# Mutating a nanobody against a DUF4177 domain-containing protein

The target, a DUF4177 domain-containing protein from Actinomycetes: MAEYETHQLQLPRTVSRRVVRQLLVDRAERGGWELLRVRVHPDGRRVVTLRRRIIRVTKTMPPTGAWASAL

The starting binder, a 119-residue nanobody (VHH): EVQLLESGGGLVQPGGSLRLSCAASGRTFGINLMAWFRQAPGKERELVSEIYGGRVKNYADSVKGRFTISRDNSKNTLYLQMNSLKPEDTAVYYCNALDLFSRTVNDYWGQGTLVTVSS

The two are predicted to dock like this:
């Protein structure tokens, strides 16, 4: 089952599109973040929602004979 | 806390040059966007130029080819080289700094330095 975490950034209206694009590149390279959504509010603020996949690591492997019939 | 202090403003003739400096001090770790804004009398504050990560630069159309933004990351100092100055460049120039990776939208502003372009 794939799980994701999200992160939101609020950017003032004065931040240029060029800067936002490079920010997204940097977040992808330095954490595997991908763009989920950009919302532009009426006052010009951008809310950028990023997501990345959560990777779970199992500490123990199930026994090969974890079948109850192996009793 | 980040504190920004501008310097280098003054009176200059049309066609002249000035170099503005902005020294950043305090908790400057993580600041990745710096910018120059200006506000002329009776006008709203406008973006002049910005620099992200020391590389990605943007300029207002009215200053392209005349102004150059740069940043010395080792000294946390932002510069604006202003050439071929015109009377319409007369304004108070403000330094601005932002950490784009922070969850907050709060940014930091200097007190401003006055540039007057006049005969």

The site ran from a target strand at Q10, through a loop carrying P12, T14, V15 and S16, into a helix presenting R18, V19, Q22, L23, D26 and R27. The nanobody's CDR2 lay against the helix, CDR3 reached from helix to strand, and CDR1's L33 covered target V15 and V19. Numbering is sequential along each chain, not an antibody scheme.

All structures and binding effects here were computed, not measured. Each step mutated the best design so far, the incumbent, and was compared with it.

## CDR2 and CDR3 around the helix and loop

Step 1 was Y52H/S102H, and the predicted binding call was a large loss. In CDR2, Y52 had rested against target V19, Q22 and L23 while hydrogen-bonding to D26; in CDR3, S102 only grazed target L9. The variant could not be placed reliably. Histidine's shorter reach at 52 was a plausible cause, but the two mutations were not separated.

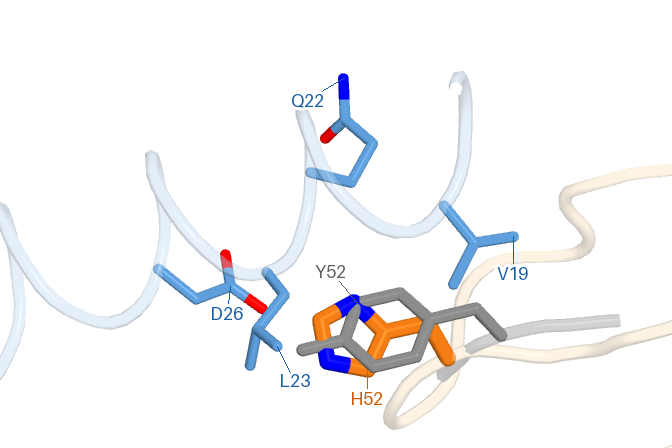
Y52H near target V19, Q22, L23 and D26, with the old side chain gray, the new one orange and target residues blue. Dashes in these pictures mark polar contacts in a single prediction; a bond that most other predictions lack is treated as absent in the text.

Step 2 incorporated L100T/S102T in CDR3, which was predicted to reduce affinity. L100 had covered target V15 and L23, a greasy surface that a smaller, more polar threonine would probably cover less well. With no dependable model of the complex and S102 also changed, that remained an inference.

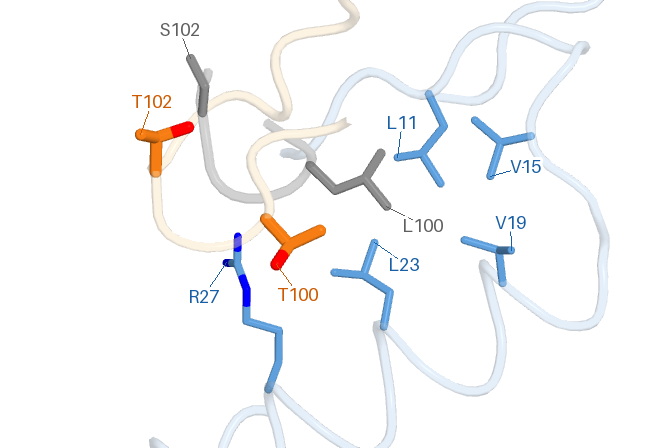
L100T/S102T with target L11, V15, V19, L23 and R27.

Step 3 set L100D/V105A against the incumbent, and the predicted advantage went to the incumbent. Aspartate put a charge where leucine had met target V15 and L23, while alanine trimmed the CDR3 side chain that had leaned on target Q10. Either could have been costly, and the binding geometry was too uncertain to tell.

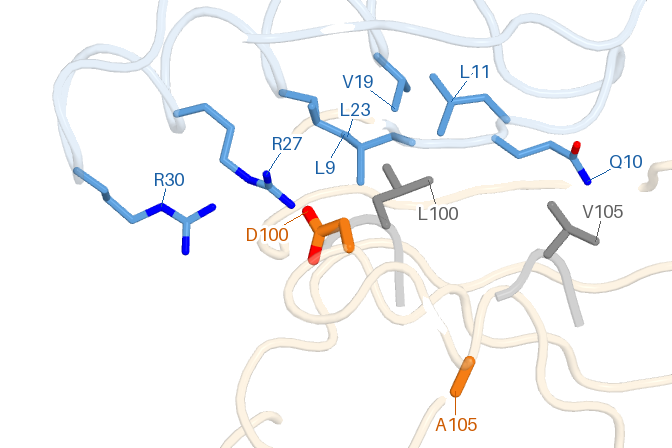
L100D/V105A with target L9, Q10, L11, V19, L23, R27 and R30.

Step 4 evaluated K57Q/D107E, which helped predicted binding and became the incumbent. In CDR2, Q57 kept the lysine's backbone hydrogen bond to target R18, added contact with V19 and removed a positive charge beside that arginine. In CDR3, D107 had made no lasting contact, whereas E107, one methylene longer, lay against target P12 and hydrogen-bonded to T14. Binder F101 lost its packing against target R27. Both mutations looked useful, but neither could claim the gain alone.

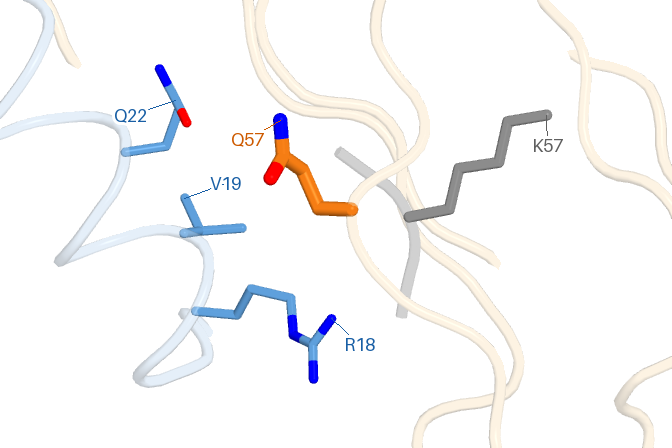
K57Q with target R18, V19 and Q22.

## CDR2 facing Q22 and D26

After step 5, Y52H/L98I, the binder was expected to bind much more loosely. The mutations replaced the tyrosine spanning the target helix from V19 to D26 and moved the branch point of the CDR3 leucine touching target P12. No trustworthy pose emerged. Histidine at 52 was shared with step 1, making it the natural suspect, though again it had company.

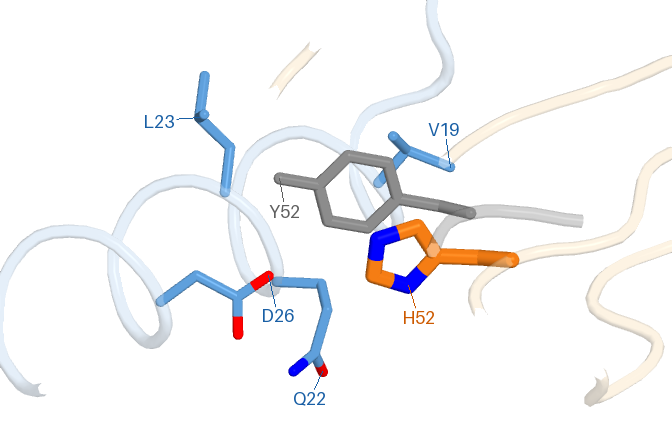
Y52H with target V19, Q22, L23 and D26.

Step 6 was Y52M/N58Q, and the computed call was a loss. M52 still touched target V19 and Q22 but gave up L23 and the hydrogen bond to D26. Elsewhere in CDR2, N58 had only brushed target R18, while Q58 hydrogen-bonded to S16. That new bond apparently could not make up for the missing ring and hydroxyl.

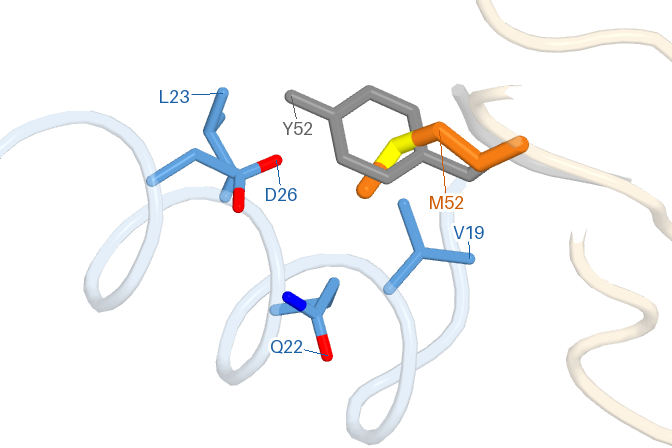
Y52M with target V19, Q22, L23 and D26.

Step 7 incorporated Y52D alone, which was predicted to reduce affinity sharply. The complex could not be modelled with confidence. Aspartate offered little surface for target V19 and L23 and probably brought a negative charge near D26, where tyrosine had supplied a hydrogen-bond donor.

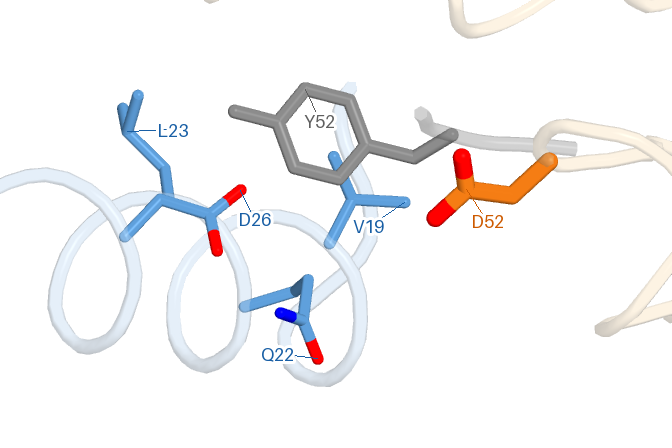
Y52D with target V19, Q22, L23 and D26.

Step 8 matched Y52L against the incumbent, which held the predicted advantage. Leucine kept contact with target Q22 but lost V19, L23 and D26. Hydrophobicity alone therefore seemed insufficient: the position appeared to need tyrosine's broad ring, its polar tip or both.

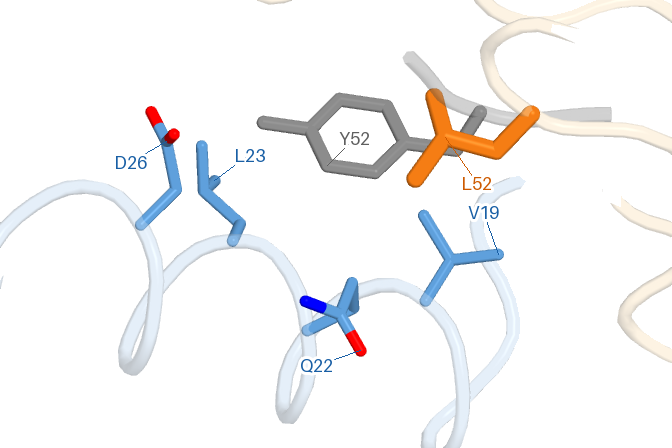
Y52L with target V19, Q22, L23 and D26.

Step 9 evaluated G53N, which helped binding in the prediction and was carried forward. The CDR2 glycine had no persistent target contact, whereas asparagine hydrogen-bonded to target D26 alongside Y52. An amide donor suits an exposed carboxylate, which probably explained the gain. Over in CDR3, R103 also came to rest against target H7.

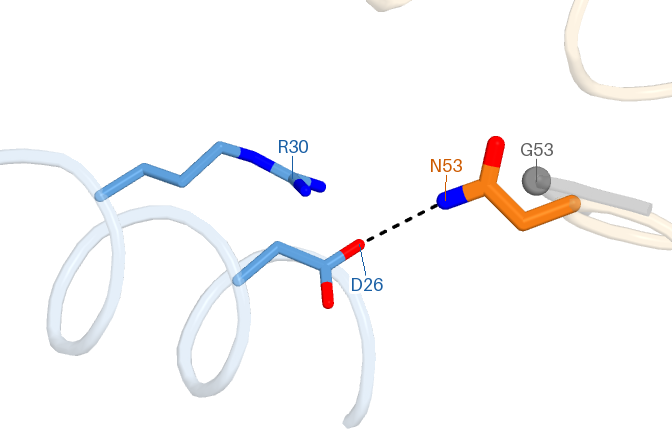
G53N with target D26 and R30.

After step 10, Y52N/L98Q, the binder was predicted to bind far more loosely. Both mutations put polar amides where larger nonpolar surfaces had met the target, Y52 on the helix and L98 on P12. The variant had no credible placement, so the damage could not be divided between them.

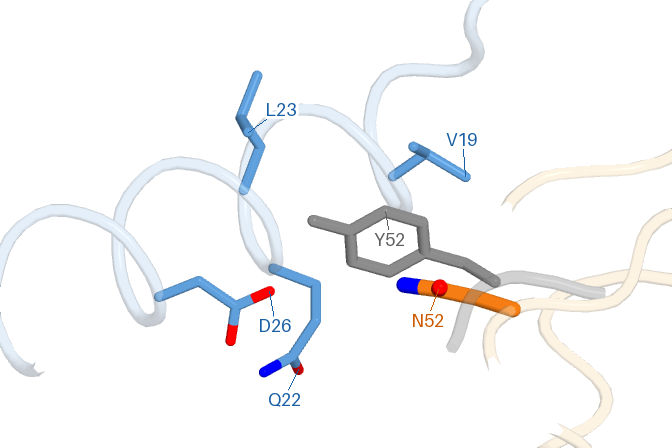
Y52N, laid onto the earlier design's pose, with target V19, Q22, L23 and D26.

## The target loop and its flanks

Step 11 was E107T, and the predicted call was a loss. Glutamate had lain against target P12 and hydrogen-bonded to T14; threonine merely skimmed P12. Binder F101 gained contact with target L23, but L100 lost a backbone hydrogen bond it had by then formed with R27. Given the original aspartate's lack of contact, position 107 seemed to need length to reach the loop.

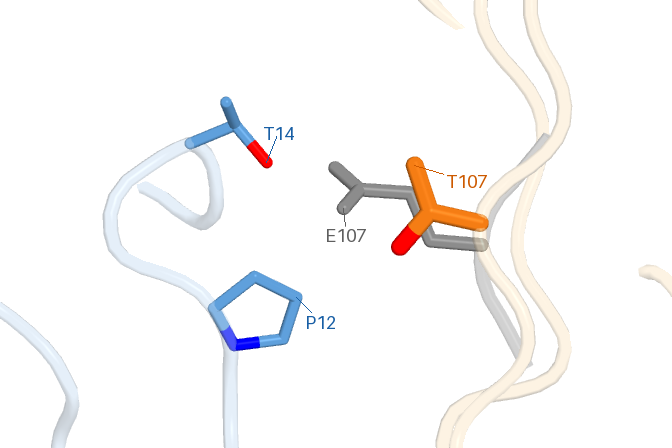
E107T with target P12 and T14.

Step 12 incorporated V105D/E107W, which was expected to cut affinity heavily. V105 had lightly touched the target from L9 to P12, while D105 only grazed Q10. W107 kept contact with target P12 but not the hydrogen bond to T14, and framework W109 lost its hold on T14 too.

On the helix, binder L100 and F101 gained contact with L23, and F101 with R27, but the L100 backbone bond to R27 disappeared. The added packing apparently did not compensate, and length without suitable hydrogen bonding may not have been enough at 107.

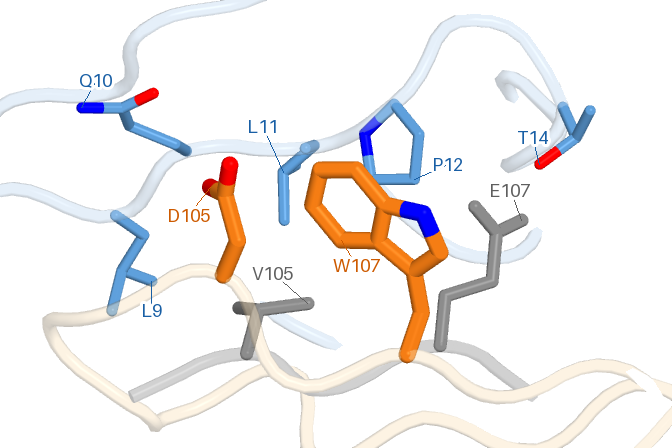
V105D/E107W with target L9, Q10, L11, P12 and T14.

Step 13 compared Y52N alone with the incumbent, and the incumbent had a large predicted advantage. Again no reliable pose was found. Asparagine can donate a hydrogen bond, but it was presumably too short to cover target V19, Q22 and L23 while reaching D26. This mutation was enough for a loss like that of step 10, leaving the effect of L98Q unknown.

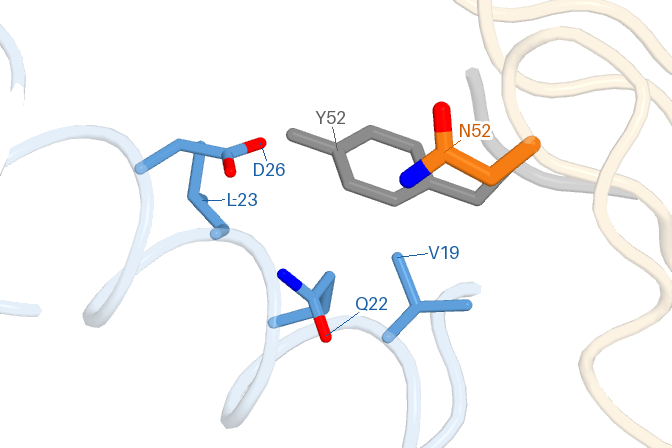
Y52N, superimposed on the earlier design's pose, with target V19, Q22, L23 and D26.

Step 14 evaluated R103P/T104D in CDR3, which hurt predicted binding. R103 had rested on target H7, whereas proline scarcely reached Q8, and neither residue at 104 made a steady contact. Binder R55 gained a salt bridge to target D26, but L100 lost its backbone bond to R27. Proline may have both removed useful surface and constrained the CDR, though T104D could have contributed.

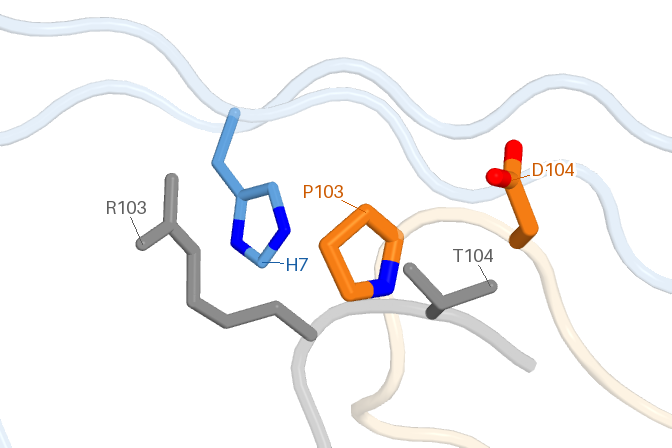
R103P/T104D with target H7.

After step 15, E50N/F101T, the binder was expected to bind tighter, and this became the incumbent. In CDR2, N50 kept the glutamate's hydrogen bond to target S16 but gave up contact with V19, and binder N58 gained its own bond to S16. In CDR3, position 101 only brushed target R27 before and after. Neutral amides may have suited S16 better than a partly buried charge, but neither mutation was tested alone.

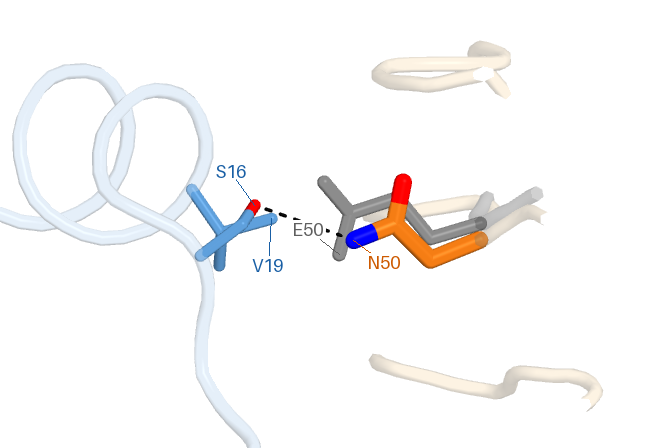
E50N with target S16 and V19.

## CDR3 and the target strands

Step 16 was R103F, and the predicted call was a gain, so it took over as incumbent. Arginine had touched and hydrogen-bonded to target H7. Phenylalanine gave up the hydrogen bond but settled against target H7, L9, W33 and L50. Those residues formed a largely hydrophobic, partly aromatic patch, which probably suited a flat nonpolar ring better than a charged guanidinium.

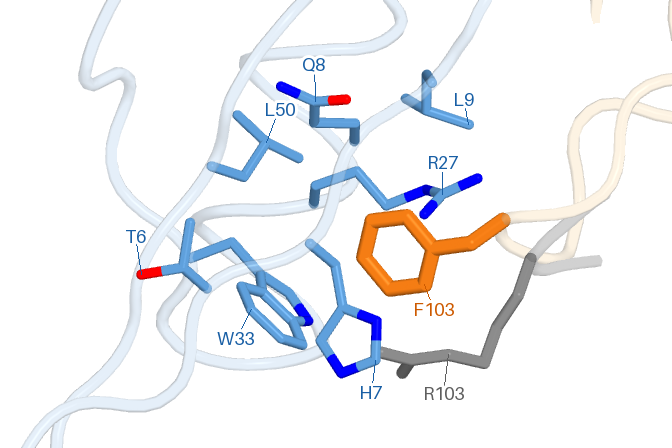
R103F with target T6, H7, Q8, L9, R27, W33 and L50.

Step 17 incorporated S102I, which was predicted to reduce affinity. S102 had made a backbone hydrogen bond to target R27. I102 made one to H7 instead and touched target H7, R27, W33 and L50, while binder L100 and V105 gained contact with L23 and P12, respectively.

However, F103 lost target L9 and L50, and L100 lost its backbone bond to R27. The isoleucine seemed to compete with its neighbor for the same patch, pulling CDR3 out of a better arrangement.

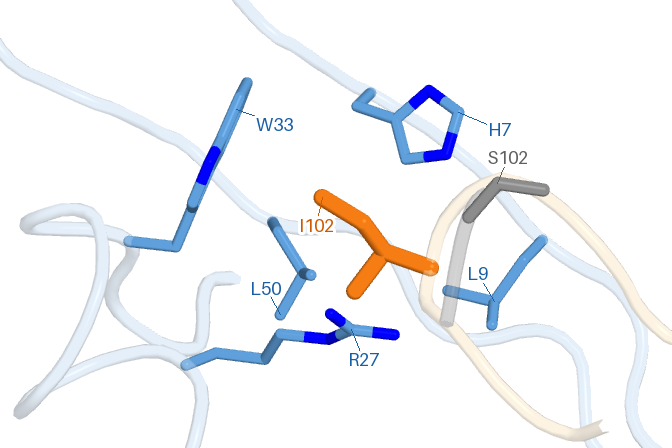
S102I with target H7, L9, R27, W33 and L50.

Step 18 set N96S/F103M against the incumbent, and the predicted advantage lay heavily with the incumbent. N96, at the base of CDR3, had only grazed target T14, while F103 had covered target H7, L9, W33 and L50. The variant yielded no dependable pose. Flexible methionine may have replaced the ring poorly, but N96 might also have supported the CDR's shape.

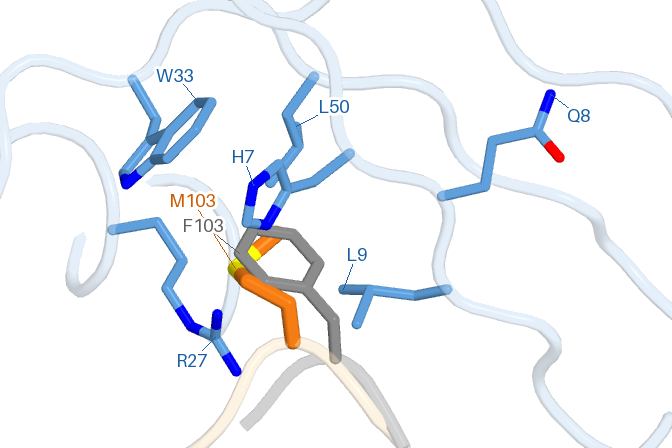
F103M with target H7, Q8, L9, R27, W33 and L50.

## What the target wants from a binder

The best design came from step 16 and carried E50N/G53N/K57Q/F101T/R103F/D107E. It was predicted to bind far better than the start, with a confidently modelled interface.

Its sequence: EVQLLESGGGLVQPGGSLRLSCAASGRTFGINLMAWFRQAPGKERELVSNIYNGRVQNYADSVKGRFTISRDNSKNTLYLQMNSLKPEDTAVYYCNALDLTSFTVNEYWGQGTLVTVSS

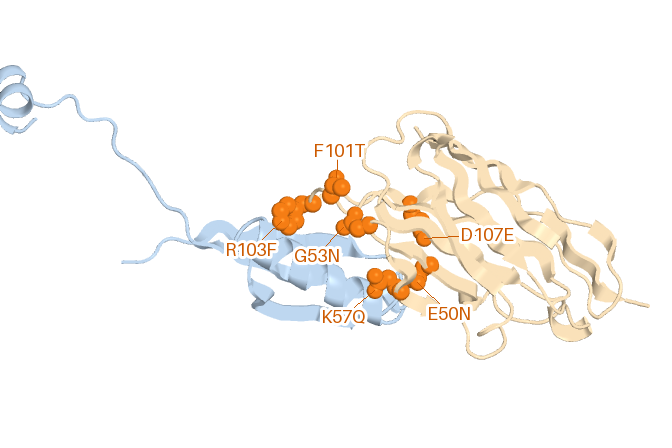
The final complex, with the target pale blue, the binder pale orange and side chains that differ from the start as orange spheres.

On the helix, the predictions favored tyrosine at binder position 52, with its ring across target V19, Q22 and L23 and a hydrogen bond to D26. Every replacement tried fared worse. Neutral amides suited its surroundings: N53 for target D26, Q57 for R18 and V19, and N50 and N58 for S16, although Q57 and N50 each arrived in a pair.

At the target loop, they favored a long hydrogen-bonding side chain, E107, for P12 and T14. Hydrophobic binder residues completed the cover, with L98 on P12, F37 and W109 on T14, and L33 on V15 and V19. On the strands, they favored an aromatic F103 against target H7, L9, W33 and L50, beside a small S102.

The predictions argued against replacing Y52, shortening E107 or crowding F103 with a bulky neighbor. Polar replacements for L100 also fared poorly, though only in pairs. Extra contacts did not rescue variants that lost the L100 backbone hydrogen bond to target R27, so the models favored keeping CDR3 in the shape that let both L100 and S102 bond to that arginine.